Target, the putative pre-16S rRNA nuclease from Corynebacterium: MKVNPDTPGVDDPGLGRRLGVDVGTVRIGVAASDREARLAMPVETIKRETGLKGPDLADVDRLLQLIKEYSVVEVVVGLPTDLKGNGSASVKQAKEIAFRVRRRLKNEGILSAEGKEIPVRLGDERLTTVVATQALRSSGISEKAGRKVIDQAAAVEILQTWLDGRTAKLEPADSTYLENSSDEKGNLPG

Starting minibinder: DEAVIEFFRRLANAVQKGDYEELNEILEAFKNSEEAMEEFREFLLNNSDGDSDVYSEMKRFLRELSPEQRIIFRVFLTMFTERVKEEEE

In silico complex, binder last:
Amino acid sequence: MKVNPDTPGVDDPGLGRRLGVDVGTVRIGVAASDREARLAMPVETIKRETGLKGPDLADVDRLLQLIKEYSVVEVVVGLPTDLKGNGSASVKQAKEIAFRVRRRLKNEGILSAEGKEIPVRLGDERLTTVVATQALRSSGISEKAGRKVIDQAAAVEILQTWLDGRTAKLEPADSTYLENSSDEKGNLPG
Amino acid sequence: DEAVIEFFRRLANAVQKGDYEELNEILEAFKNSEEAMEEFREFLLNNSDGDSDVYSEMKRFLRELSPEQRIIFRVFLTMFTERVKEEEE
């Protein structure tokens, strides 16, 4: 059964910082937003340690620490896809980290600064390593320095896509179907 | 925040021109300005509503960039924030 990405703006937790997470097998890229949830910025790269089985390790602990330090109200974990829809291994990694974070938040009673549950969402991932790598090559940046940058840039792209979608969903002018239906339904045209 | 908005404007313009040497010079010049770095640090850590103006202006600058150029913009922005993060460690 394939898990569909979540939709930005649905059951929205309100204003507050979001955390964006790009889960890989070796590294986890992290981004965070401003308090108005409009702009994603890079935060750090975490060494991946937690496997598909076994206990939560330092990487999951660090994610929880960042959620607290940034007073996060929502976490967005990227759902990667490959060229041929062959992202089952990468999707498993993303879903595993998302579920572990979600479980830890619940079991440890970690809430937002406003006392609300902190949802963990699965968002579309759009940044490709190829384009980012070519940009770094064109700039003359070393491959080692570029790997940390690429991981964080991927997390920024995941989060920025989510934030843009959220803003579009929540802006009054973007309620097209409701506008058309409500006006006519208020006076029941037929 | 005017210094941060101007930084993003210059960065976007340099990306549009494809001038990677200018991109690195912009990043180094901004990093070496104590006043600009203070404003940038405040932007990153502050919870004020002023951040909405920065977002609006950045979207405006990015409209002129192709999808590939936007990726380049974000890569260079990430390089800068990584260097800022290393200084605090």
């Amino acid at each position: 059964m394939k898990v569909n990405p979540d939709t930005p703006g649905v059951d929205d937790p309100g204003l507050g910082r979001r955390l964006g997470v790009d889960v890989g097998t070796v590294r986890i890229g992290v981004a965070a937003s401003d308090r108005e949830a409009r702009l994603a910025m890079p935060v750090e790269t975490i060494k991946r340690e937690t496997g598909l089985k076994g206990p939560d390790l330092a990487d999951v602990d660090r994610l929880l620490q960042l959620i607290k330090e940034y007073s996060v109200v929502e976490v967005v974990v990227g759902l990667p896809t490959d060229l041929k829809g062959n992202g089952s291994a990468s999707v498993k990694q993303a879903k595993e980290i998302a579920f572990r974070v979600r479980r830890r938040l619940k079991n440890e009673g970690i809430l937002s600064a406003e006392g609300k549950e902190i949802p963990v969402r699965l968002g579309d991932e759009r940044l490709t390593t190829v384009v980012a790598t070519q940009a770094l090559r064109s700039s003359g940046i070393s491959e080692k320095a570029g790997r940390k940058v690429i991981d964080q840039a991927a997390a920024v792209e995941i989060l920025q896509t989510w934030l843009d979608g959220r803003t579009a969903k929540l802006e009054p002018a973007d309620s097209t179907y409701l506008e058309n239906s409500s006006d006519e339904k208020g006076n029941l045209p037929g | 925040d005017e210094a941060v908005i101007e930084f993003f404007r210059r960065l976007a313009n340099a990306v549009q021109k494809g001038d990677y040497e200018e991109l690195n010079e912009i990043l180094e010049a901004f990093k070496n300005s104590e006043e600009a770095m203070e404003e940038f640090r405040e932007f990153l850590l502050n919870n004020s509503d002023g951040d909405s103006d920065v977002y609006s202006e950045m979207k405006r600058f990015l409209r002129e960039l192709s999808p590939e150029q936007r990726i380049i913009f974000r890569v260079f922005l990430t390089m800068f924030t990584e260097r800022v993060k290393e200084e605090e460690e």

Every structure and outcome here comes from computer prediction, with nothing measured in the laboratory.

Trial 1. What does Y20F do in the binder's second helix? The starting design is the reference, and it has no reliably predicted pose, so Y20 has no known contacts.

Result: The mutant scores about level with the reference and is not kept. F20 rests against the target's S138 and S139. Removing the tyrosine hydroxyl seems to matter little.

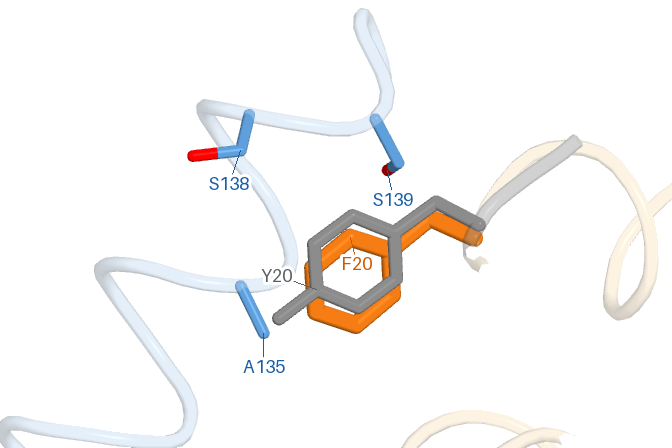
Y20F beside the target's A135, S138 and S139, with the old side chain gray, the new one orange and target residues blue. Only one of the repeated predictions is pictured each time, with dashes for its possible hydrogen bonds; the text goes by what most predictions agree on, which may be fewer bonds.

Trial 2. What happens with F40I in the binder's third helix and E68I, R74Q and K85N in its fifth? None of the original residues has an established partner.

Result: Predicted binding is essentially unchanged, and the reference stays. Q74 grazes the target's A40 and P42, while the other three make no lasting contact.

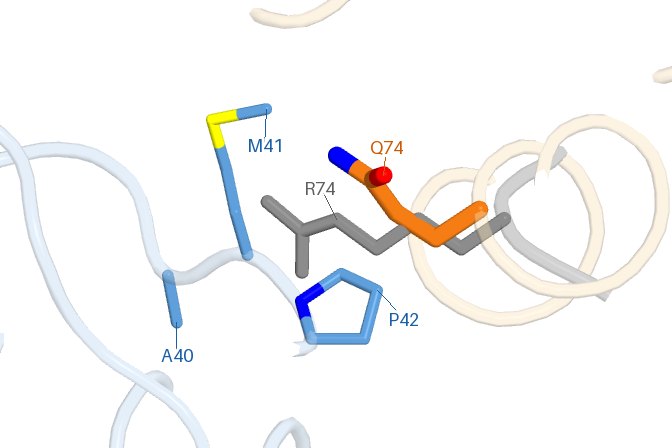
R74Q near the target's A40, M41 and P42, with the old binder superposed on the new pose.

Trial 3. How does the binder respond to L44Y, Y55F, I72A and R74K? These span its third to fifth helices, again without known contacts.

Result: It is predicted to bind worse. Its placement remains uncertain, so contacts cannot explain the drop or single out a mutation.

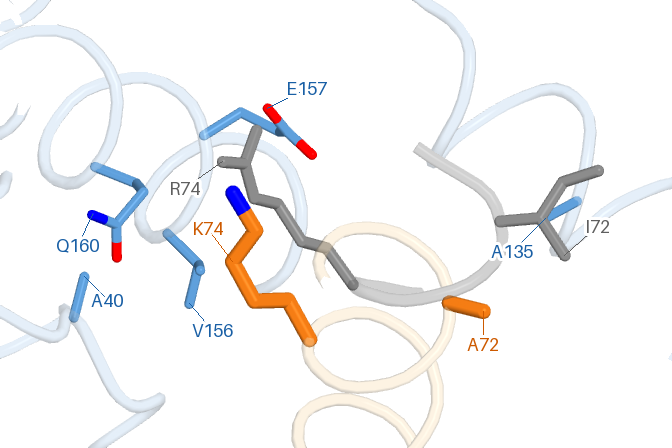
R74K and I72A with the target's A40, A135, V156, E157 and Q160.

Trial 4. What about Y20D, which puts a short acid in place of the binder's tyrosine, whose partners are unresolved?

Result: This scores below the reference and yields no dependable pose. Since phenylalanine is tolerated, the position may prefer an uncharged ring, though aspartate could also weaken the helix.

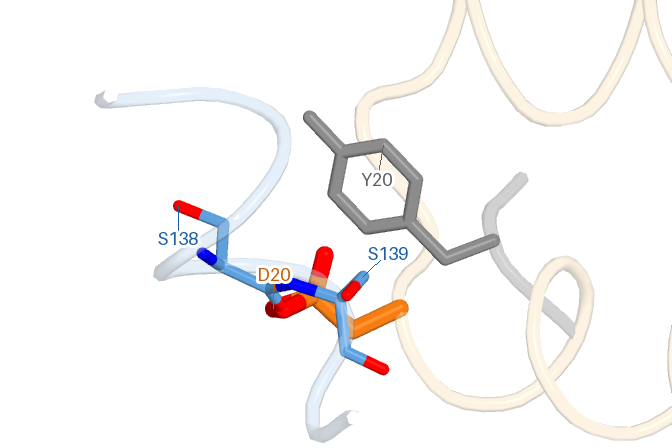
Y20D beside the target's S138 and S139.

Trial 5. What comes of F76W and L77A, which enlarge one residue and trim its neighbor in the binder's fifth helix? Neither has defined contacts.

Result: The pair is predicted to bind worse. With no trustworthy pose, the cause stays open.

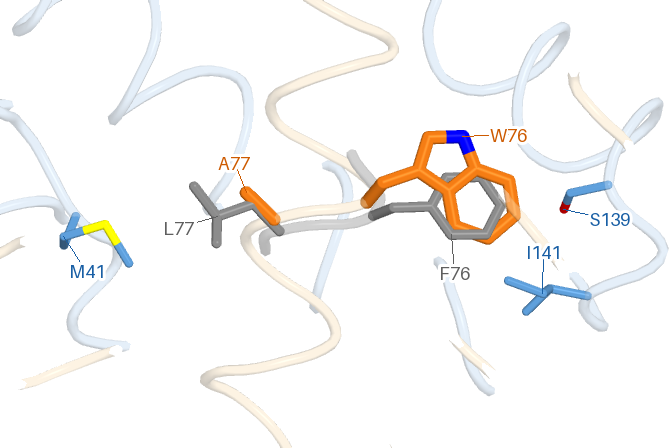
F76W and L77A with the target's M41, S139 and I141.

Trial 6. How do Y55H, R74K, L77E and E82F fare together? They alter the binder's fourth and fifth helices, where the old contacts are unknown.

Result: The combination scores below the reference, and its docking is unresolved. Replacing a hydrophobic leucine with an acid may be costly, but that change is not isolated.

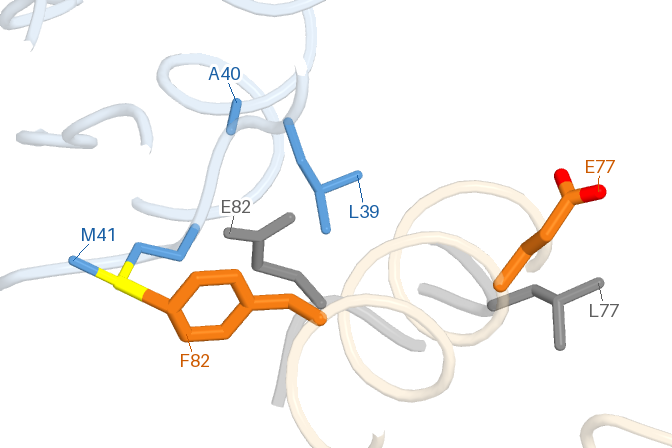
E82F and L77E near the target's L39, A40 and M41, with the old binder superposed on the new pose.

Trial 7. What follows from D51H in a binder loop and T78W in the fifth helix? Neither original residue can be assigned a partner.

Result: Worse binding is predicted. No clear pose emerges to show whether the histidine or the bulky tryptophan is responsible.

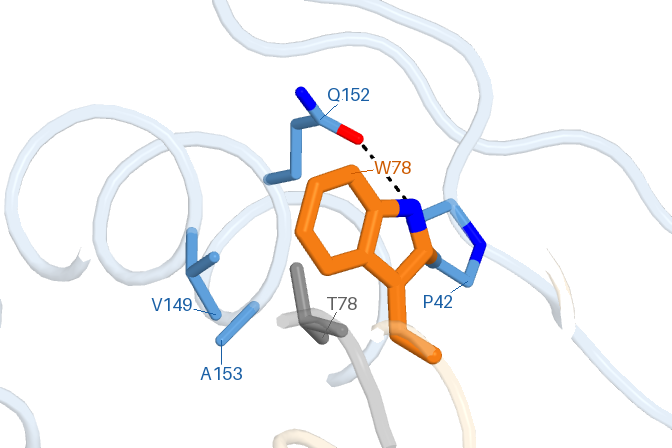
T78W with the target's P42, V149, Q152 and A153.

Trial 8. What does Y55E do, exchanging a ring of unknown contacts for an acid in the binder's fourth helix?

Result: It makes no appreciable difference, and the starting design remains the reference. A binder that is still not convincingly docked reveals little about this position.

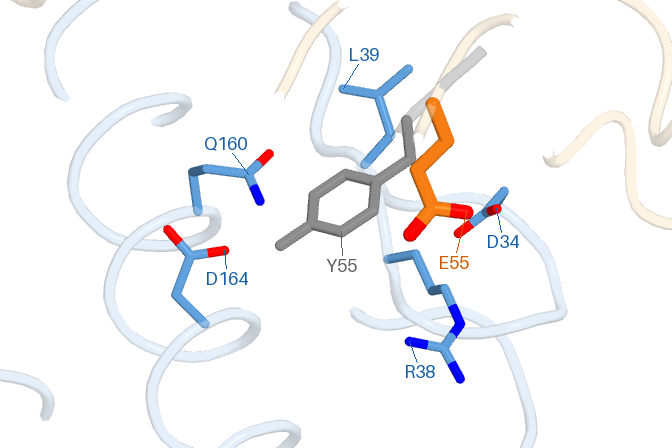
Y55E with the target's D34, R38, L39, Q160 and D164.

Trial 9. What if E68D and T78A shorten two side chains in the binder's fifth helix, both without established contacts?

Result: The design is predicted to bind better and becomes the reference. It has a defined pose, with D68 against the target's V131 and A78 against P42, V149 and Q152. Alanine favors helices, and its small methyl group may let this one lie close to the target, although the two mutations cannot be separated.

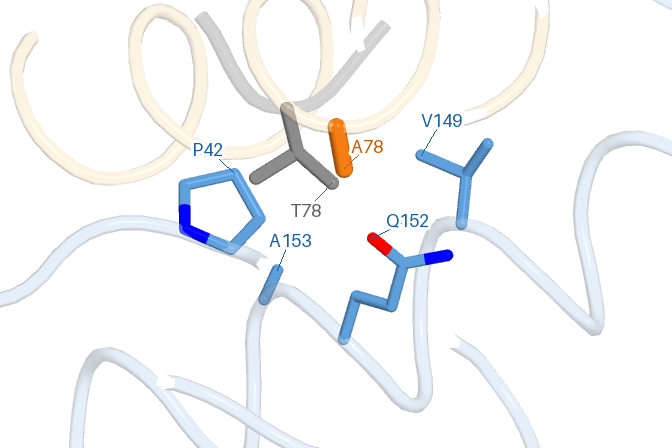
T78A with the target's P42, V149, Q152 and A153.

Trial 10. What is the effect of reversing a charge with E82R? The binder's E82, in the fifth helix, forms a salt bridge with the target's K148 and both touches and hydrogen-bonds to Q152.

Result: The mutant scores below the reference and is dropped. The pose becomes uncertain again, probably because arginine breaks the salt bridge and brings a positive charge toward the target's lysine.

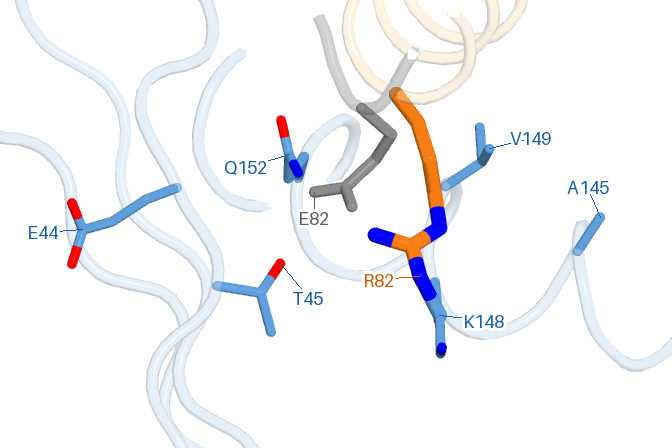
E82R with target residues including E44, K148, V149 and Q152.

Trial 11. What does G50A do at a loop glycine of the binder that has no stable contact with the target?

Result: The prediction hardly moves, so glycine stays. A50 only brushes the target's E36, while the binder's I71 and K85 lose contact with the target's A132 and E44, respectively. The loop appears to accept a methyl group without benefiting from it.

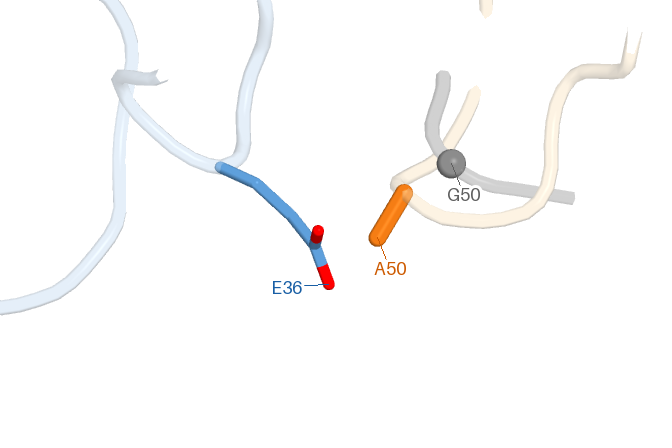
G50A beside the target's E36.

Trial 12. How does N47F fare in the binder's third helix, where the asparagine hydrogen-bonds to the target's R17?

Result: It scores above the reference and takes its place. F47 lies against the target's S33, D34 and M41, suggesting that covering this surface with a ring is worth more than the lost hydrogen bond. Contacts also shift elsewhere: the binder's R74, for example, reaches the target's Q160, while its T81 leaves the target's V43.

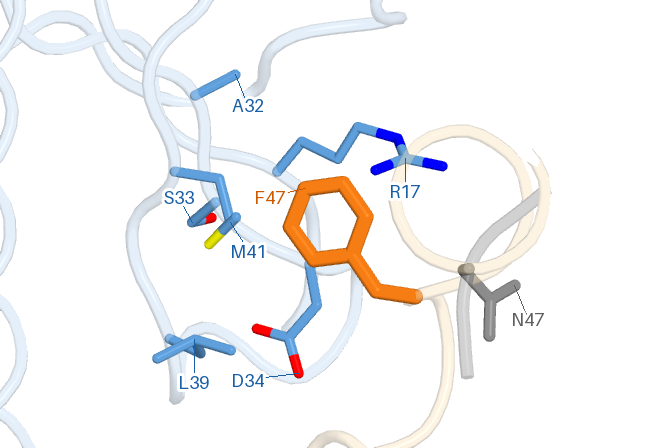
N47F with target residues including R17, S33, D34 and M41, with the old binder superposed on the new pose.

Trial 13. What happens when M58I and K59L in the binder's fourth helix join I71M and L77I in its fifth? M58 and L77 touch the target's M41, I71 touches the target's E157, and K59 has no steady partner.

Result: This design is predicted to bind far better and is the new reference. I58 and L59 both meet the target's L39. M71 adds the target's A153 to its E157 contact, and I77 adds P42 to M41. The binder's S48 gains a backbone-to-backbone hydrogen bond with the target's R35, and its R70 gains a salt bridge with the target's E157, though a few other contacts disappear. Fuller hydrophobic packing around the target's L39 and P42 is a plausible reason, but no single mutation can take the credit.

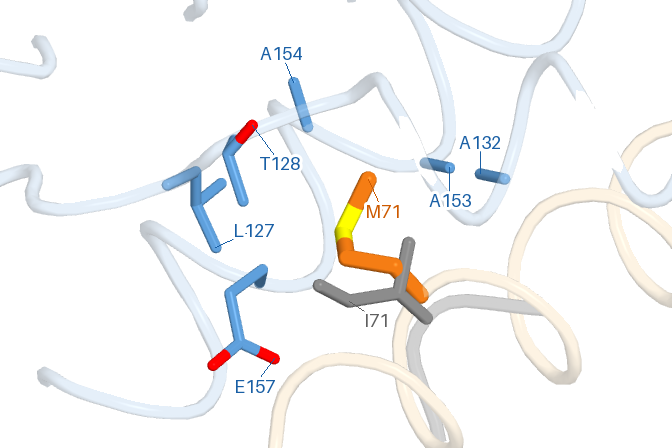
I71M with target residues including A132, A153, A154 and E157.

Trial 14. What does the extra bulk of A78V do? The binder's A78 sits against the target's P42 and V149.

Result: The valine version scores below the reference, so alanine is retained. V78 keeps both contacts and adds the target's Q152 and A153. However, the binder's R70 loses its salt bridge, its R74 leaves the target's A153, and its V75 leaves the target's I150. The branched side chain may nudge the helix out of place, which would also fit the earlier results with threonine and tryptophan.

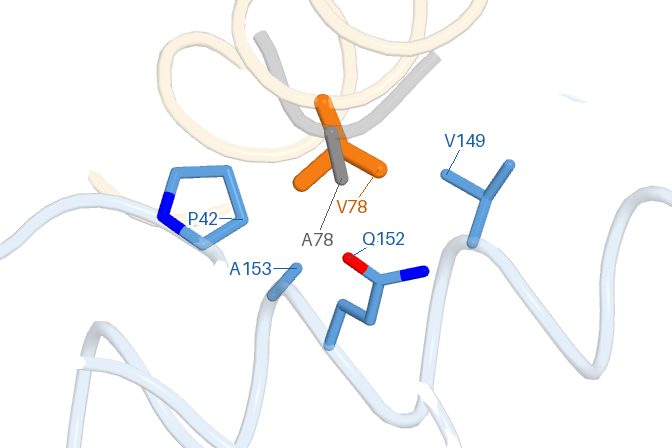
A78V with the target's P42, V149, Q152 and A153.

Trial 15. What about R74N? The binder's R74 runs along the target's A153, V156, E157 and Q160 and forms a salt bridge with E157.

Result: The two designs score about the same, and the reference stands. N74 keeps only the target's A153 and V156. The arginine's salt bridge seems dispensable, perhaps because the binder's R70 also pairs with that glutamate, or because new hydrogen bonds from its Y20 and S48 compensate.

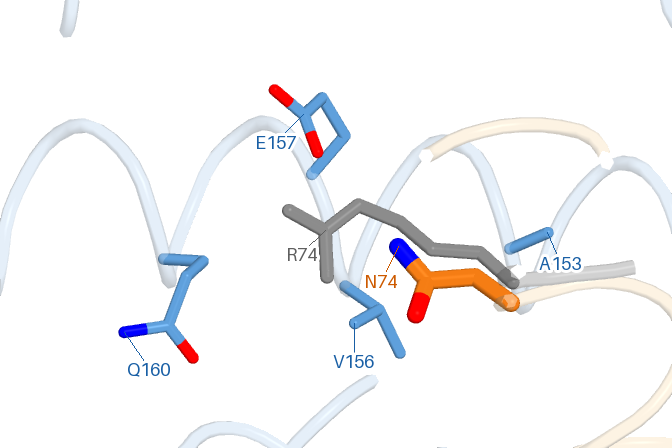
R74N with the target's A153, V156, E157 and Q160.

Trial 16. How do Y55I, S56N, V75Y and K85Y act together? The binder's Y55 touches the target's D34 and L39, and S56 has no regular partner. V75 nestles against the target's L136, I150 and A153, and K85 hydrogen-bonds to the backbone of the target's V43.

Result: The set is predicted to bind far worse and is discarded. I55 keeps the same partners, and N56 gains a hydrogen bond to the target's R38. But Y75 only skims the target's V149, I150 and A153, Y85 loses the hydrogen bond, and the binder's R70 salt bridge disappears. Tyrosine may be too large for the valine's site, though any of the four mutations could contribute.

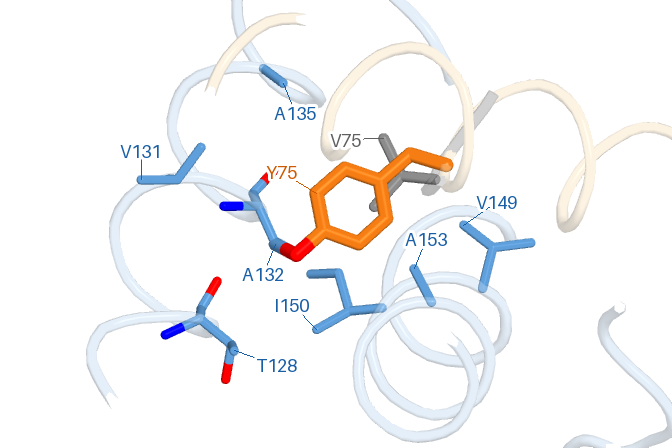
V75Y with target residues including A132, A135, V149, I150 and A153.

The best design overall is the one from trial 13, carrying N47F, M58I, K59L, E68D, I71M, L77I and T78A. It scores far above the start and has a confidently predicted interface.

Final sequence: DEAVIEFFRRLANAVQKGDYEELNEILEAFKNSEEAMEEFREFLLNFSDGDSDVYSEILRFLRELSPDQRMIFRVFIAMFTERVKEEEE

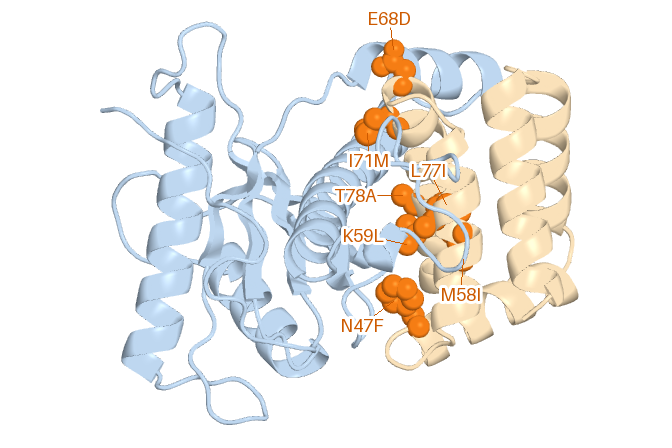
The final complex, with the target pale blue, the binder pale orange and side chains that differ from the start as orange spheres.

The predictions favor a binder whose fifth helix lies closely along the target. Hydrophobic side chains at binder positions 71, 72, 75, 77 and 79 cover the target's M41, P42, V131, A135, L136, I141, V149, I150 and A153, with a small alanine at binder position 78. A second patch, around the target's L39 and M41, takes a ring at binder position 47 and aliphatic residues at 58 and 59, supported by the binder's F43 and Y55. Many of these preferences rest on grouped mutations or modelled contacts alone.

Among polar contacts, the clearest preference is for an acid at binder position 82, facing the target's K148 and Q152. The binder's D49, R70 and K85 also pair with the target's R35, E157 and V43 backbone, respectively, while binder position 74 tolerates a shorter, neutral residue. The predictions argue against a positive charge at binder position 82, added bulk at 78 and, less certainly, a large ring at 75 or aspartate at 20.